# A nanobody on a nucleotidyl transferase domain: a case study in recognition

The target is a polymerase nucleotidyl transferase domain-containing protein from Sphingomonadales.

Target sequence, numbered from its first residue: MTRILEVFGFGSFFRGAKDAKDIDILLIHQSSDPASCRFAIECKAHFQHHLPNVDVVMLSKTEEAQKQFIAKSGALGLGTIASKDSRMQVSNMARLIIRRNEITTEVPSC

Starting binder, a nanobody numbered sequentially from its first residue: QVQLVESGGGLVQAGGSLRLSCAASGALSSLNAVTWFRQAPGKEREFVAAVFMSSGSTTYLPSVKGRFTISRDNAKNTVYLQMSSLKPEDTAVYYCGGIRLAPGPPPGLYIYWGQGTQVTVSS

In silico complex, binder last:
């Protein structure tokens, strides 16, 4: 069975702050069965391996519905990780995240 | 490079409907996700809805779930936010943001923002 992990970014790094030191990642796994939890935990460990100073929050869809973390943090969707080839997918995603390039479209000032 | 332009805002009575558009200048399919935010005067920017381009998966702010629908049309390079049962508290400038995790050149994380479209809901 193929499982999907939804990946969001939150915090100042993803808002474009030049001096952001932490990379804040939210992982949403689809269910709370042991295989789904193990998949999310493995992906969390892979993100921690590839990203310096990463904070990883891990929630099931049910937990997110209760906590409203996405809304409260203003998280941005980054993509999904499938359980097939998850190690490679996390590695590829992490390599791109750490290279936050010049933002080509300016955000309106507050 | 991708540019995002919002349109479709306006003045509407409470209970009414609007459809916002987020038009991409490049291929919409090159984005990993598109997220709608809103910002009311004197308030911080608030998440509204997101869609993941590869899976079609969507996520909504609980207060808009069931009233707002995010969708996409790849042929038109546009993401839509269909808003119904609008309330005065939905009044805000609505922005779309896009994420691209590009393999190159150069590889990296790219974040794109639109300029915003005003939505005003009268009671």
């Amino acid at each position: 069975m193929t499982r999907i992990l939804e990946v969001f970014g939150f915090g100042s790094f993803f808002r474009g702050a030049k001096d952001a030191k932490d990379i804040d990642i939210l992982l949403i796994h689809q269910s709370s069965d042991p295989a789904s939890c193990r998949f999310a935990i493995e992906c969390k460990a892979h993100f921690q391996h590839h990203l310096p100073n990463v904070d990883v929050v891990m929630l099931s869809k049910t937990e997110e519905a209760q906590k409203q973390f996405i809304a409260k943090s203003g998280a941005l969707g980054l993509g999904t990780i499938a359980s097939k080839d998850s190690r490679m997918q996390v590695s590829n995603m992490a390599r791109l995240i750490i290279r936050r390039n010049e933002i080509t479209t300016e955000v309106p000032s507050c | 490079q991708v540019q995002l332009v919002e349109s479709g805002g306006g003045l509407v009575q409470a209970g009414g409907s609007l459809r916002l558009s987020c038009a991409a200048s490049g291929a919409l399919s090159s984005l990993n996700a598109v997220t709608w935010f809103r910002q009311a005067p004197g308030k911080e920017r608030e998440f509204v809805a997101a869609v993941f381009m590869s899976s079609g998966s969507t996520t909504y702010l609980p207060s808009v779930k069931g009233r707002f629908t995010i969708s996409r049309d790849n042929a038109k390079n546009t993401v839509y936010l269909q808003m119904s049962s609008l309330k005065p508290e939905d009044t805000a400038v609505y922005y779309c943001g896009g994420i691209r995790l590009a393999p190159g050149p150069p590889p990296g994380l790219y974040i794109y923002w639109g300029q915003g479209t005003q939505v005003t809901v009268s009671s």

The structures and the changes in binding described here are both computed by models; neither has been measured.

## Asparagine 32 to glutamine, with serine 54 to glycine

This variant changes asparagine 32 in CDR1 to glutamine and serine 54 in CDR2 to glycine. Predicted binding is weaker than in the starting design, which remains the reference. Gln32 rests more fully on the target's Leu78 than Asn32 did, but the hydrogen bond from Ser54 to the target's Thr80 disappears. Glycine has no side chain to replace it, which probably contributes to the loss, although the two mutations are not separated.

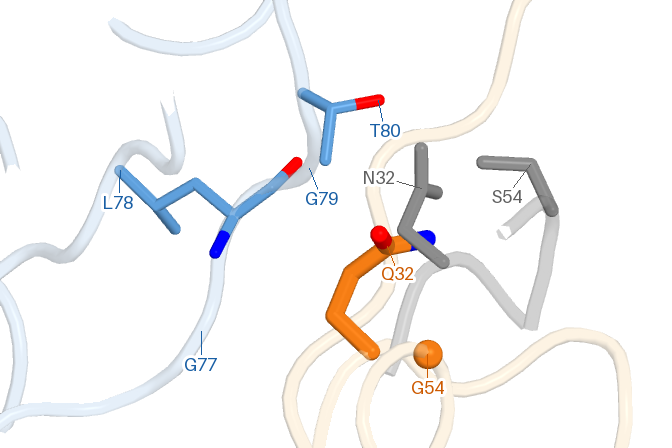
The old side chains are gray, the new Gln32 and Gly54 orange, and the target's residues, including Leu78 and Thr80, blue. Dashes in these pictures mark polar contacts in a single prediction; the text goes by what most predictions agree on, which may be fewer bonds.

## Phenylalanine 52 to tryptophan

In CDR2, phenylalanine 52 becomes tryptophan. The predicted effect is negative, and the reference is unchanged. Phe52 lies against the target's Glu6, Phe8, Gly77, Gly79 and Thr80; Trp52 keeps all of these except Gly77. The binder also shifts, and the hydrogen bonds from Ser54 to Thr80 and from Ser57 to Glu6 are lost. The larger ring system is perhaps too bulky for this surface.

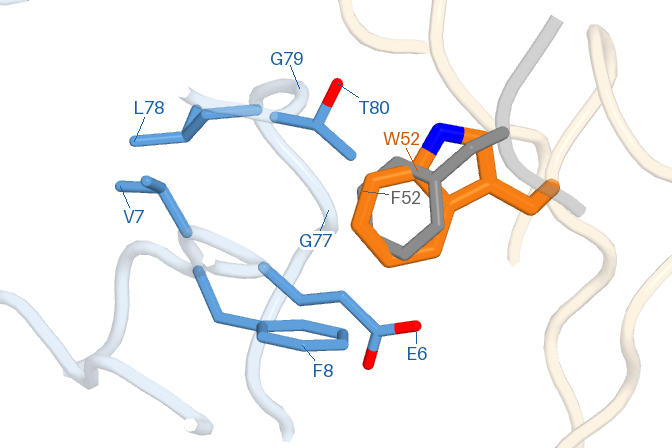
Phenylalanine 52 to tryptophan, shown with the target's Glu6, Phe8, Gly77, Gly79 and Thr80.

## Alanine 33 to serine, with leucine 109 to asparagine

Here alanine 33 in CDR1 becomes serine and leucine 109 in CDR3 becomes asparagine. Computed binding goes down, so the starting design is still the reference. Ser33 adds a hydrogen bond to the backbone of the target's Gly77. Leu109, however, packs against Phe14 and Arg100 and pairs through its backbone with Leu96 and Arg99; Asn109 loses all of this and only grazes Glu102, Ile103 and Thr104. A polar side chain is probably a poor substitute for leucine's greasy one here, but the pair cannot be untangled.

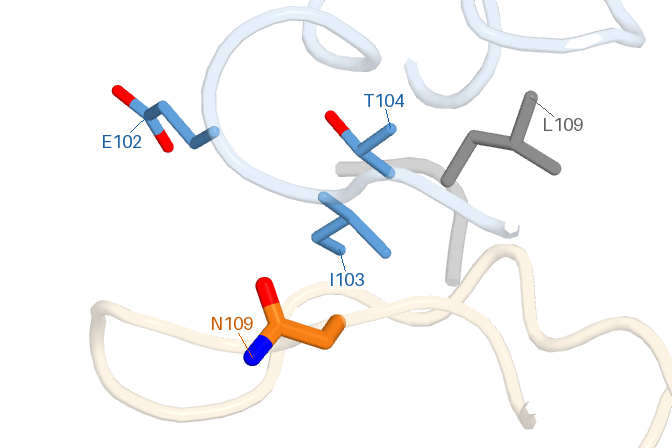
Leucine 109 to asparagine, with the old binder laid onto the new pose, near the target's Glu102, Ile103 and Thr104.

## Serine 57 to arginine

Serine 57, in CDR2, is replaced by arginine. This mutation is predicted to strengthen binding, and the variant becomes the new reference. Ser57 makes one hydrogen bond to the target's Glu6. Arg57 forms a salt bridge with that residue, hydrogen-bonds to Gln30 and packs against Ile4. These gains come despite a like charge nearby, Lys61, and the loss of the bond from Ser54 to Thr80. Pairing opposite charges at Glu6 is the likely benefit.

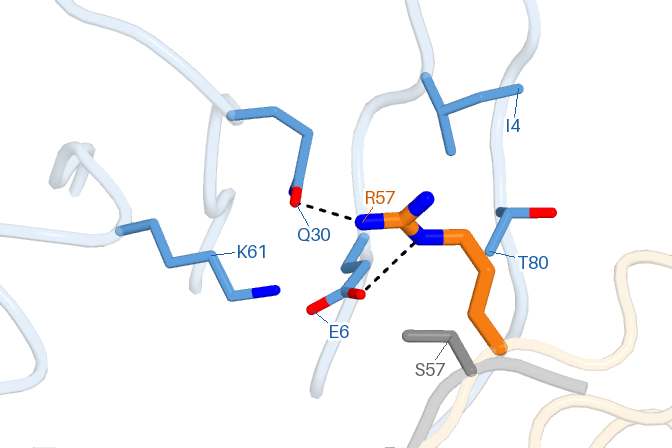
Serine 57 to arginine, with the target's Ile4, Glu6, Gln30, Lys61 and Thr80.

## Alanine 102 to serine

Alanine 102 in CDR3 changes to serine on the Arg57 background. Predicted binding is weaker, and the reference stays as it is. Both side chains make only slight contact with the target's Leu96. Elsewhere, Arg57 no longer packs on Ile4, Thr59 leaves Phe8 and Tyr95 leaves Pro108. Nothing at position 102 itself accounts for the result.

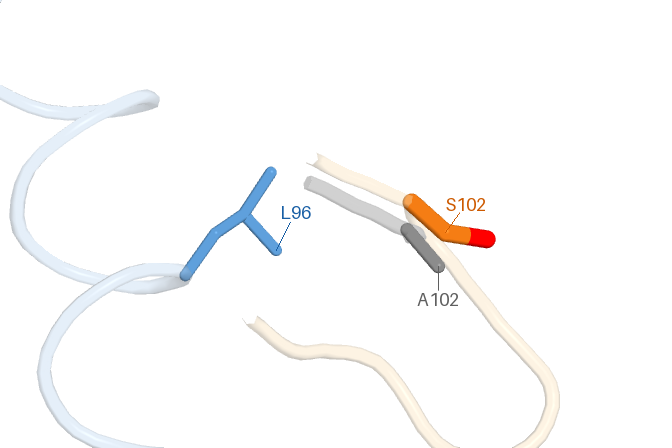
Alanine 102 to serine, beside the target's Leu96.

## Isoleucine 99 to asparagine

Isoleucine 99, also in CDR3, becomes asparagine. Computed binding goes down; the Arg57 variant remains the reference. Ile99 packs against the target's Leu76 and Leu78. Asn99 keeps Leu78 and hydrogen-bonds to the backbones of Gly77 and Leu78, but gives up Leu76. Those new polar contacts do not appear to repay the loss of a hydrophobic side chain beside two leucines.

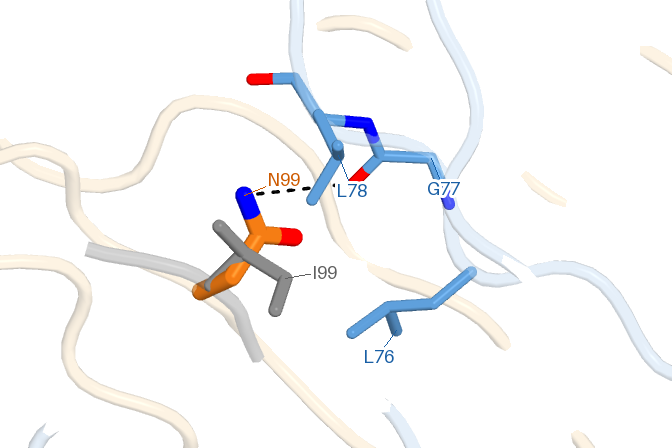
Isoleucine 99 to asparagine, with the target's Leu76, Gly77 and Leu78.

## Phenylalanine 52 to tyrosine, leucine 101 to phenylalanine, and proline 103 to alanine

This variant combines a CDR2 mutation, phenylalanine 52 to tyrosine, with two in CDR3: leucine 101 to phenylalanine and proline 103 to alanine. It is predicted to weaken binding greatly and is not carried forward. Tyr52 loses the target's Glu6 and Phe8, the latter a hydrophobic partner. Phe101 actually touches more than Leu101 did, adding Leu78 and Ile97 to Met93 and Leu96, while Ala103 loses a faint contact with Leu96. More contacts at one position do not rescue the set, and the individual effects remain unknown.

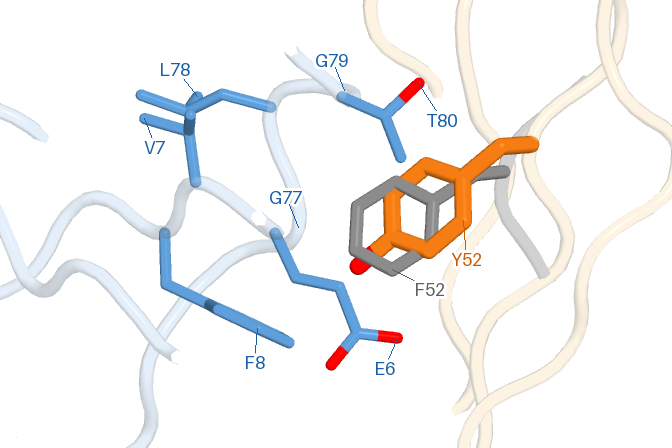
Phenylalanine 52 to tyrosine, with the target's Glu6, Phe8, Gly77, Gly79 and Thr80.

## Isoleucine 99 to leucine

At position 99 in CDR3, isoleucine gives way to leucine. The predicted effect is strongly negative, leaving the reference in place. Leu99 still packs on the target's Leu76 and Leu78, exactly the residues Ile99 touches. Yet the binder shifts: Thr35 loses its hydrogen bond to the backbone of Gly77, and Phe37 leaves Gly74 and Ala75. The two side chains are equal in size and both hydrophobic, so the difference in branching may matter, though the local contacts do not show how.

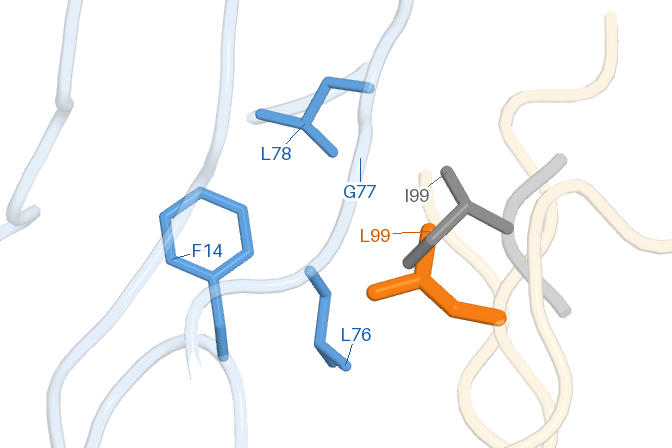
Isoleucine 99 to leucine, with the target's Phe14, Leu76, Gly77 and Leu78.

## Proline 103 to serine, with isoleucine 111 to phenylalanine

Two CDR3 residues change: proline 103 to serine and isoleucine 111 to phenylalanine. Predicted binding is weaker, and the reference does not move. Ser103 only brushes the target's Leu96, as Pro103 did. Phe111 gains Gly16, Arg100 and Glu102, keeps Phe14 and loses Thr104, while its backbone pairs with Asn101 and Ile103. Despite these local gains the pose shifts, and Thr35 loses its bond to Gly77. The contacts do not settle which mutation is responsible.

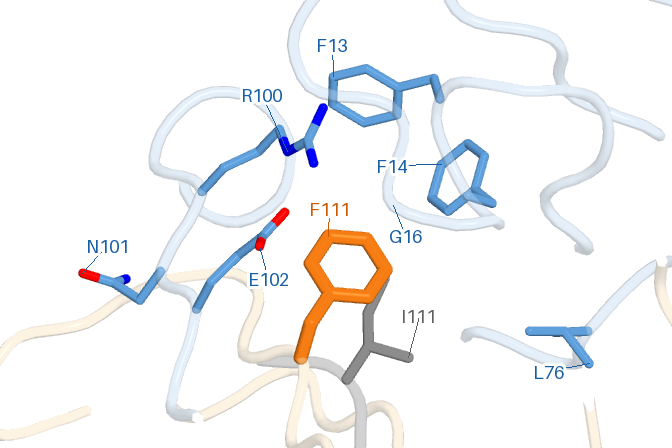
Isoleucine 111 to phenylalanine, among the target's Phe14, Gly16, Arg100, Asn101 and Glu102.

## Glycine 108 to aspartate

Glycine 108 in CDR3 becomes aspartate. This is predicted to weaken binding by a large margin, so the reference is retained. Asp108 makes only slight contact with the target's Leu96, Arg99, Arg100 and Asn101, and forms no salt bridge with either arginine. Meanwhile Leu109 loses its backbone pairing with Arg99, and Tyr110 its hydrogen bond to Asn101. Adding a charged side chain where glycine has none probably disturbs this stretch.

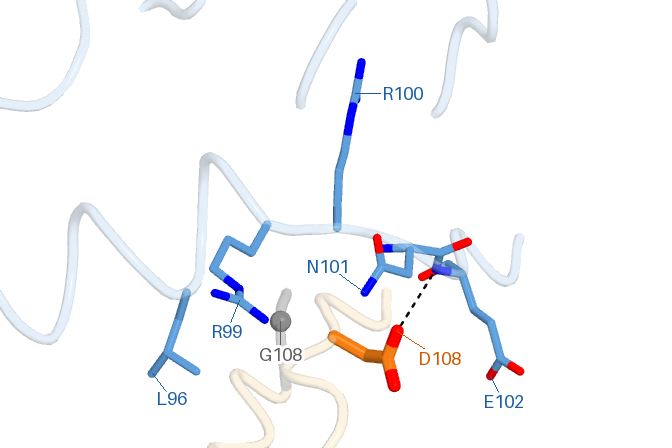
Glycine 108 to aspartate, near the target's Leu96, Arg99, Arg100 and Asn101.

## Threonine 35 to phenylalanine

In CDR1, threonine 35 changes to phenylalanine. Computed binding goes up, and this variant, which also carries Arg57, becomes the reference. Thr35 hydrogen-bonds to the backbone of the target's Gly77; Phe35 instead packs on Leu76. The binder shifts, with Asn32 gaining a hydrogen bond to the backbone of Leu78 and Phe37 moving from Gly74 and Ala75 to Arg15. Hydrophobic contact with Leu76 plausibly helps to offset the lost polar one.

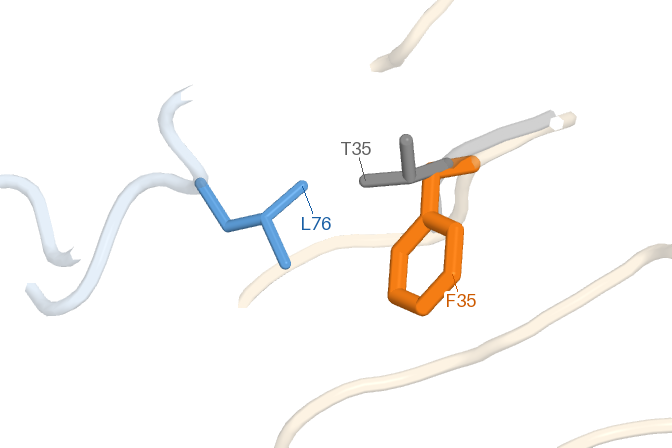
Threonine 35 to phenylalanine, with the old binder laid onto the new pose, beside the target's Leu76.

## Tyrosine 110 to glycine

Tyrosine 110 in CDR3 is cut back to glycine. Predicted binding is about the same, and the reference is kept. Tyr110 packs against the target's Asn101 and Ile103, whereas Gly110 just grazes Glu102. The backbone of Pro107 exchanges its hydrogen bond to Arg99 for one to Asn101. The tyrosine side chain seems to contribute little overall, despite its visible contacts.

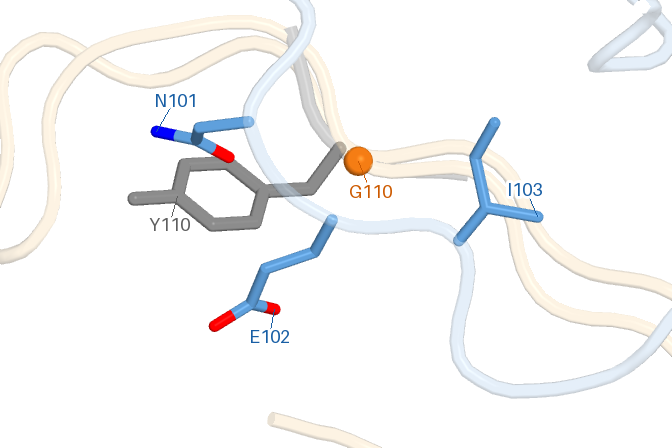
Tyrosine 110 to glycine, with the target's Asn101, Glu102 and Ile103.

## Arginine 57 to leucine, with isoleucine 99 to valine

The CDR2 mutation arginine 57 to leucine is joined by isoleucine 99 to valine in CDR3. The pair is predicted to weaken binding, so Arg57 and Ile99 stay in the reference. Leu57 packs on the target's Ile4 and Glu6 but cannot form the salt bridge. Val99, a shorter side chain, loses Phe14 and Leu76 while touching Gly77 and Leu78. Either loss could contribute.

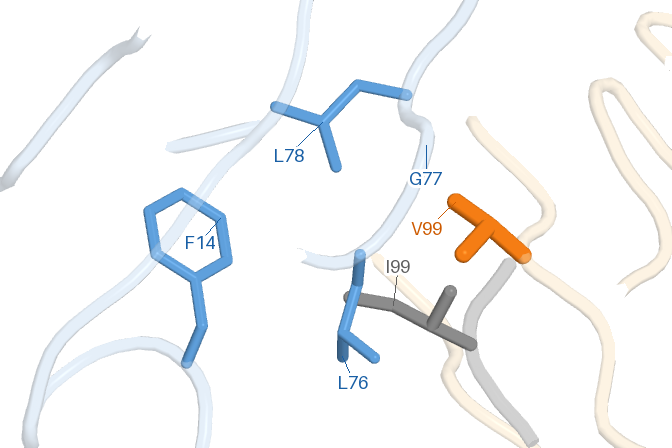
Isoleucine 99 to valine, with the target's Phe14, Leu76, Gly77 and Leu78.

## Asparagine 32 to phenylalanine

Asparagine 32 in CDR1 is exchanged for phenylalanine. The predicted effect is strongly negative; the reference is unaltered. Asn32 packs on the target's Leu78 and hydrogen-bonds to its backbone. Phe32 is larger and its side chain cannot make that bond, a plausible reason for the loss. The model no longer places the binder with confidence, so no new contacts can be read.

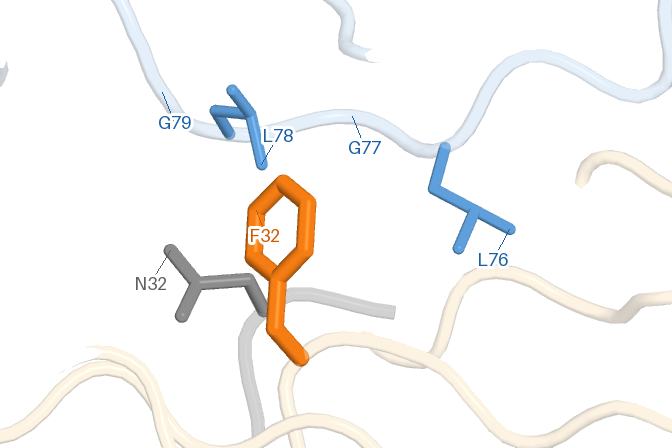
Asparagine 32 to phenylalanine, with the target's Leu76, Gly77, Leu78 and Gly79.

## Phenylalanine 35 to leucine, glycine 108 to glutamate, and tyrosine 112 to leucine

This variant joins phenylalanine 35 to leucine in CDR1 with two CDR3 mutations, glycine 108 to glutamate and tyrosine 112 to leucine. Predicted binding is far weaker, and none is adopted. In the reference, Phe35 packs on the target's Leu76 and Tyr112 on Ile103, while Gly108 lies close to Leu96 and Arg99. The variant's placement is too uncertain to supply new contacts, and the three effects cannot be divided.

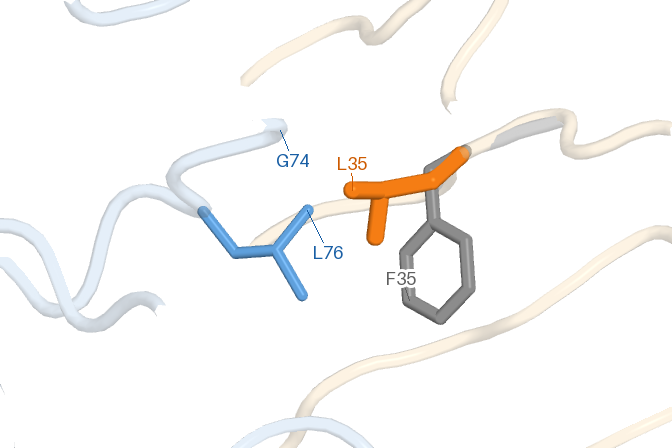
Phenylalanine 35 to leucine, laid onto the earlier design's pose, with the target's Gly74 and Leu76.

## Alanine 33 to serine, alanine 102 to serine, and proline 107 to glycine

Alanine 33 in CDR1 becomes serine, and in CDR3 alanine 102 becomes serine and proline 107 glycine. Together they are predicted to strengthen binding, and all three enter the new reference. Ser33 gains a hydrogen bond to the backbone of the target's Gly77, a likely contribution. Ser102 still only skims Leu96. Gly107 keeps its backbone hydrogen bond to Arg99 but loses packing there. No single mutation can claim the gain.

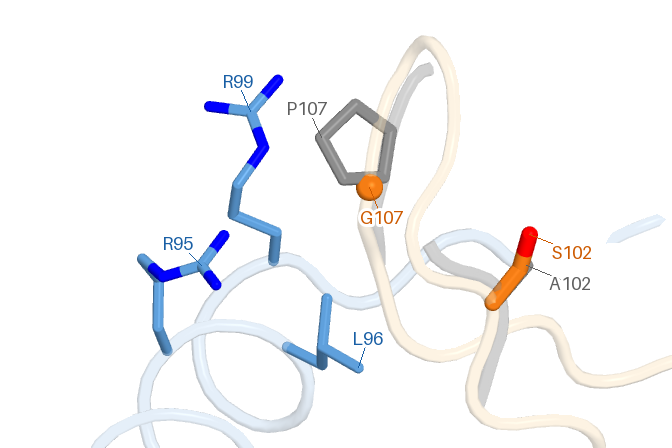
Proline 107 to glycine and alanine 102 to serine, with the target's Arg95, Leu96 and Arg99.

## Phenylalanine 35 to threonine, with phenylalanine 52 to leucine

Position 35 in CDR1 returns from phenylalanine to threonine, while phenylalanine 52 in CDR2 becomes leucine. Predicted binding is stronger, and both changes pass into the reference. Thr35 still packs on the target's Leu76. Leu52 reaches Glu6, Phe8, Gly77 and Gly79, gaining Glu6 and releasing Leu78, and Ser54 regains its hydrogen bond to Thr80. A smaller hydrophobic side chain at position 52 may fit better, but its effect is not isolated.

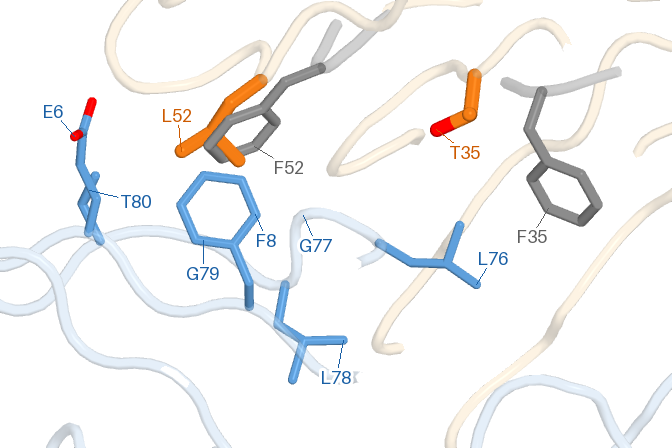
Phenylalanine 52 to leucine and phenylalanine 35 to threonine, with the target's Glu6, Phe8, Leu76, Gly77, Gly79 and Thr80.

## Serine 54 to asparagine, leucine 101 to valine, and leucine 109 to arginine

Serine 54 in CDR2 becomes asparagine, and in CDR3 leucine 101 becomes valine and leucine 109 arginine. Computed binding goes down sharply, and the reference stands. Asn54 packs on the target's Thr80 without the hydrogen bond, and the shorter Val101 loses Met93. Arg109 loses every steady contact, including packing on Phe14, Ile97 and Arg100 and backbone pairing with Leu96, Arg99 and Asn101. Placing a positive charge near the target's arginines may be costly, although the mutations act together.

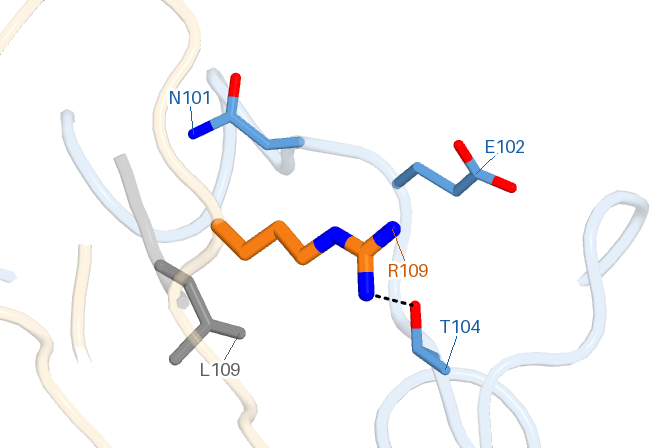
Leucine 109 to arginine, with the old binder laid onto the new pose, near the target's Asn101, Glu102 and Thr104.

## The final design

The overall best is the variant that restores Thr35 and introduces Leu52. Relative to the starting design it carries Ser33, Leu52, Arg57, Ser102 and Gly107, and its predicted binding is far stronger.

Final binder sequence: QVQLVESGGGLVQAGGSLRLSCAASGALSSLNSVTWFRQAPGKEREFVAAVLMSSGRTTYLPSVKGRFTISRDNAKNTVYLQMSSLKPEDTAVYYCGGIRLSPGPPGGLYIYWGQGTQVTVSS

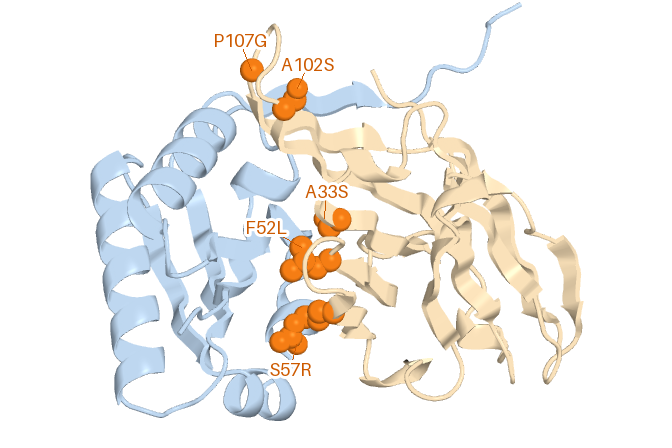
The whole final complex, with the target pale blue, the binder pale orange and the side chains that differ from the start shown as orange spheres.

## What this target wants from a binder

The predictions favor a hydrophobic core framed by a few well-placed polar contacts. In CDR3, position 99 favors isoleucine beside the target's Leu76: asparagine and leucine each weaken predicted binding alone, and valine does so in a pair. Leucine suits position 101, against Leu78, Met93 and Leu96, and position 109, against Phe14, Ile97 and Arg100. Replacements at both fare badly, but only in combinations.

In CDR2, position 57 favors a positive charge facing Glu6. Position 52 calls for a hydrophobic side chain of modest size; tryptophan is unfavorable alone, while support for leucine comes from a pair. Ser54 can bond to Thr80, but arginine 57 improves the prediction even when that bond is lost.

In CDR1, asparagine 32 is worth keeping for its contact with Leu78. Serine 33 can bond to the backbone of Gly77, though its own effect is unresolved. Position 35 accepts threonine or phenylalanine, depending on the surrounding design.

Glycine 108 is best left without an acidic side chain, despite the arginines nearby. Tyrosine 110 appears dispensable. Serine 102 remains ambiguous, unfavorable alone but part of a later favorable set, and glycine 107 is supported only within that set. Above all, a new contact is no guarantee of stronger predicted binding if the rest of the interface shifts.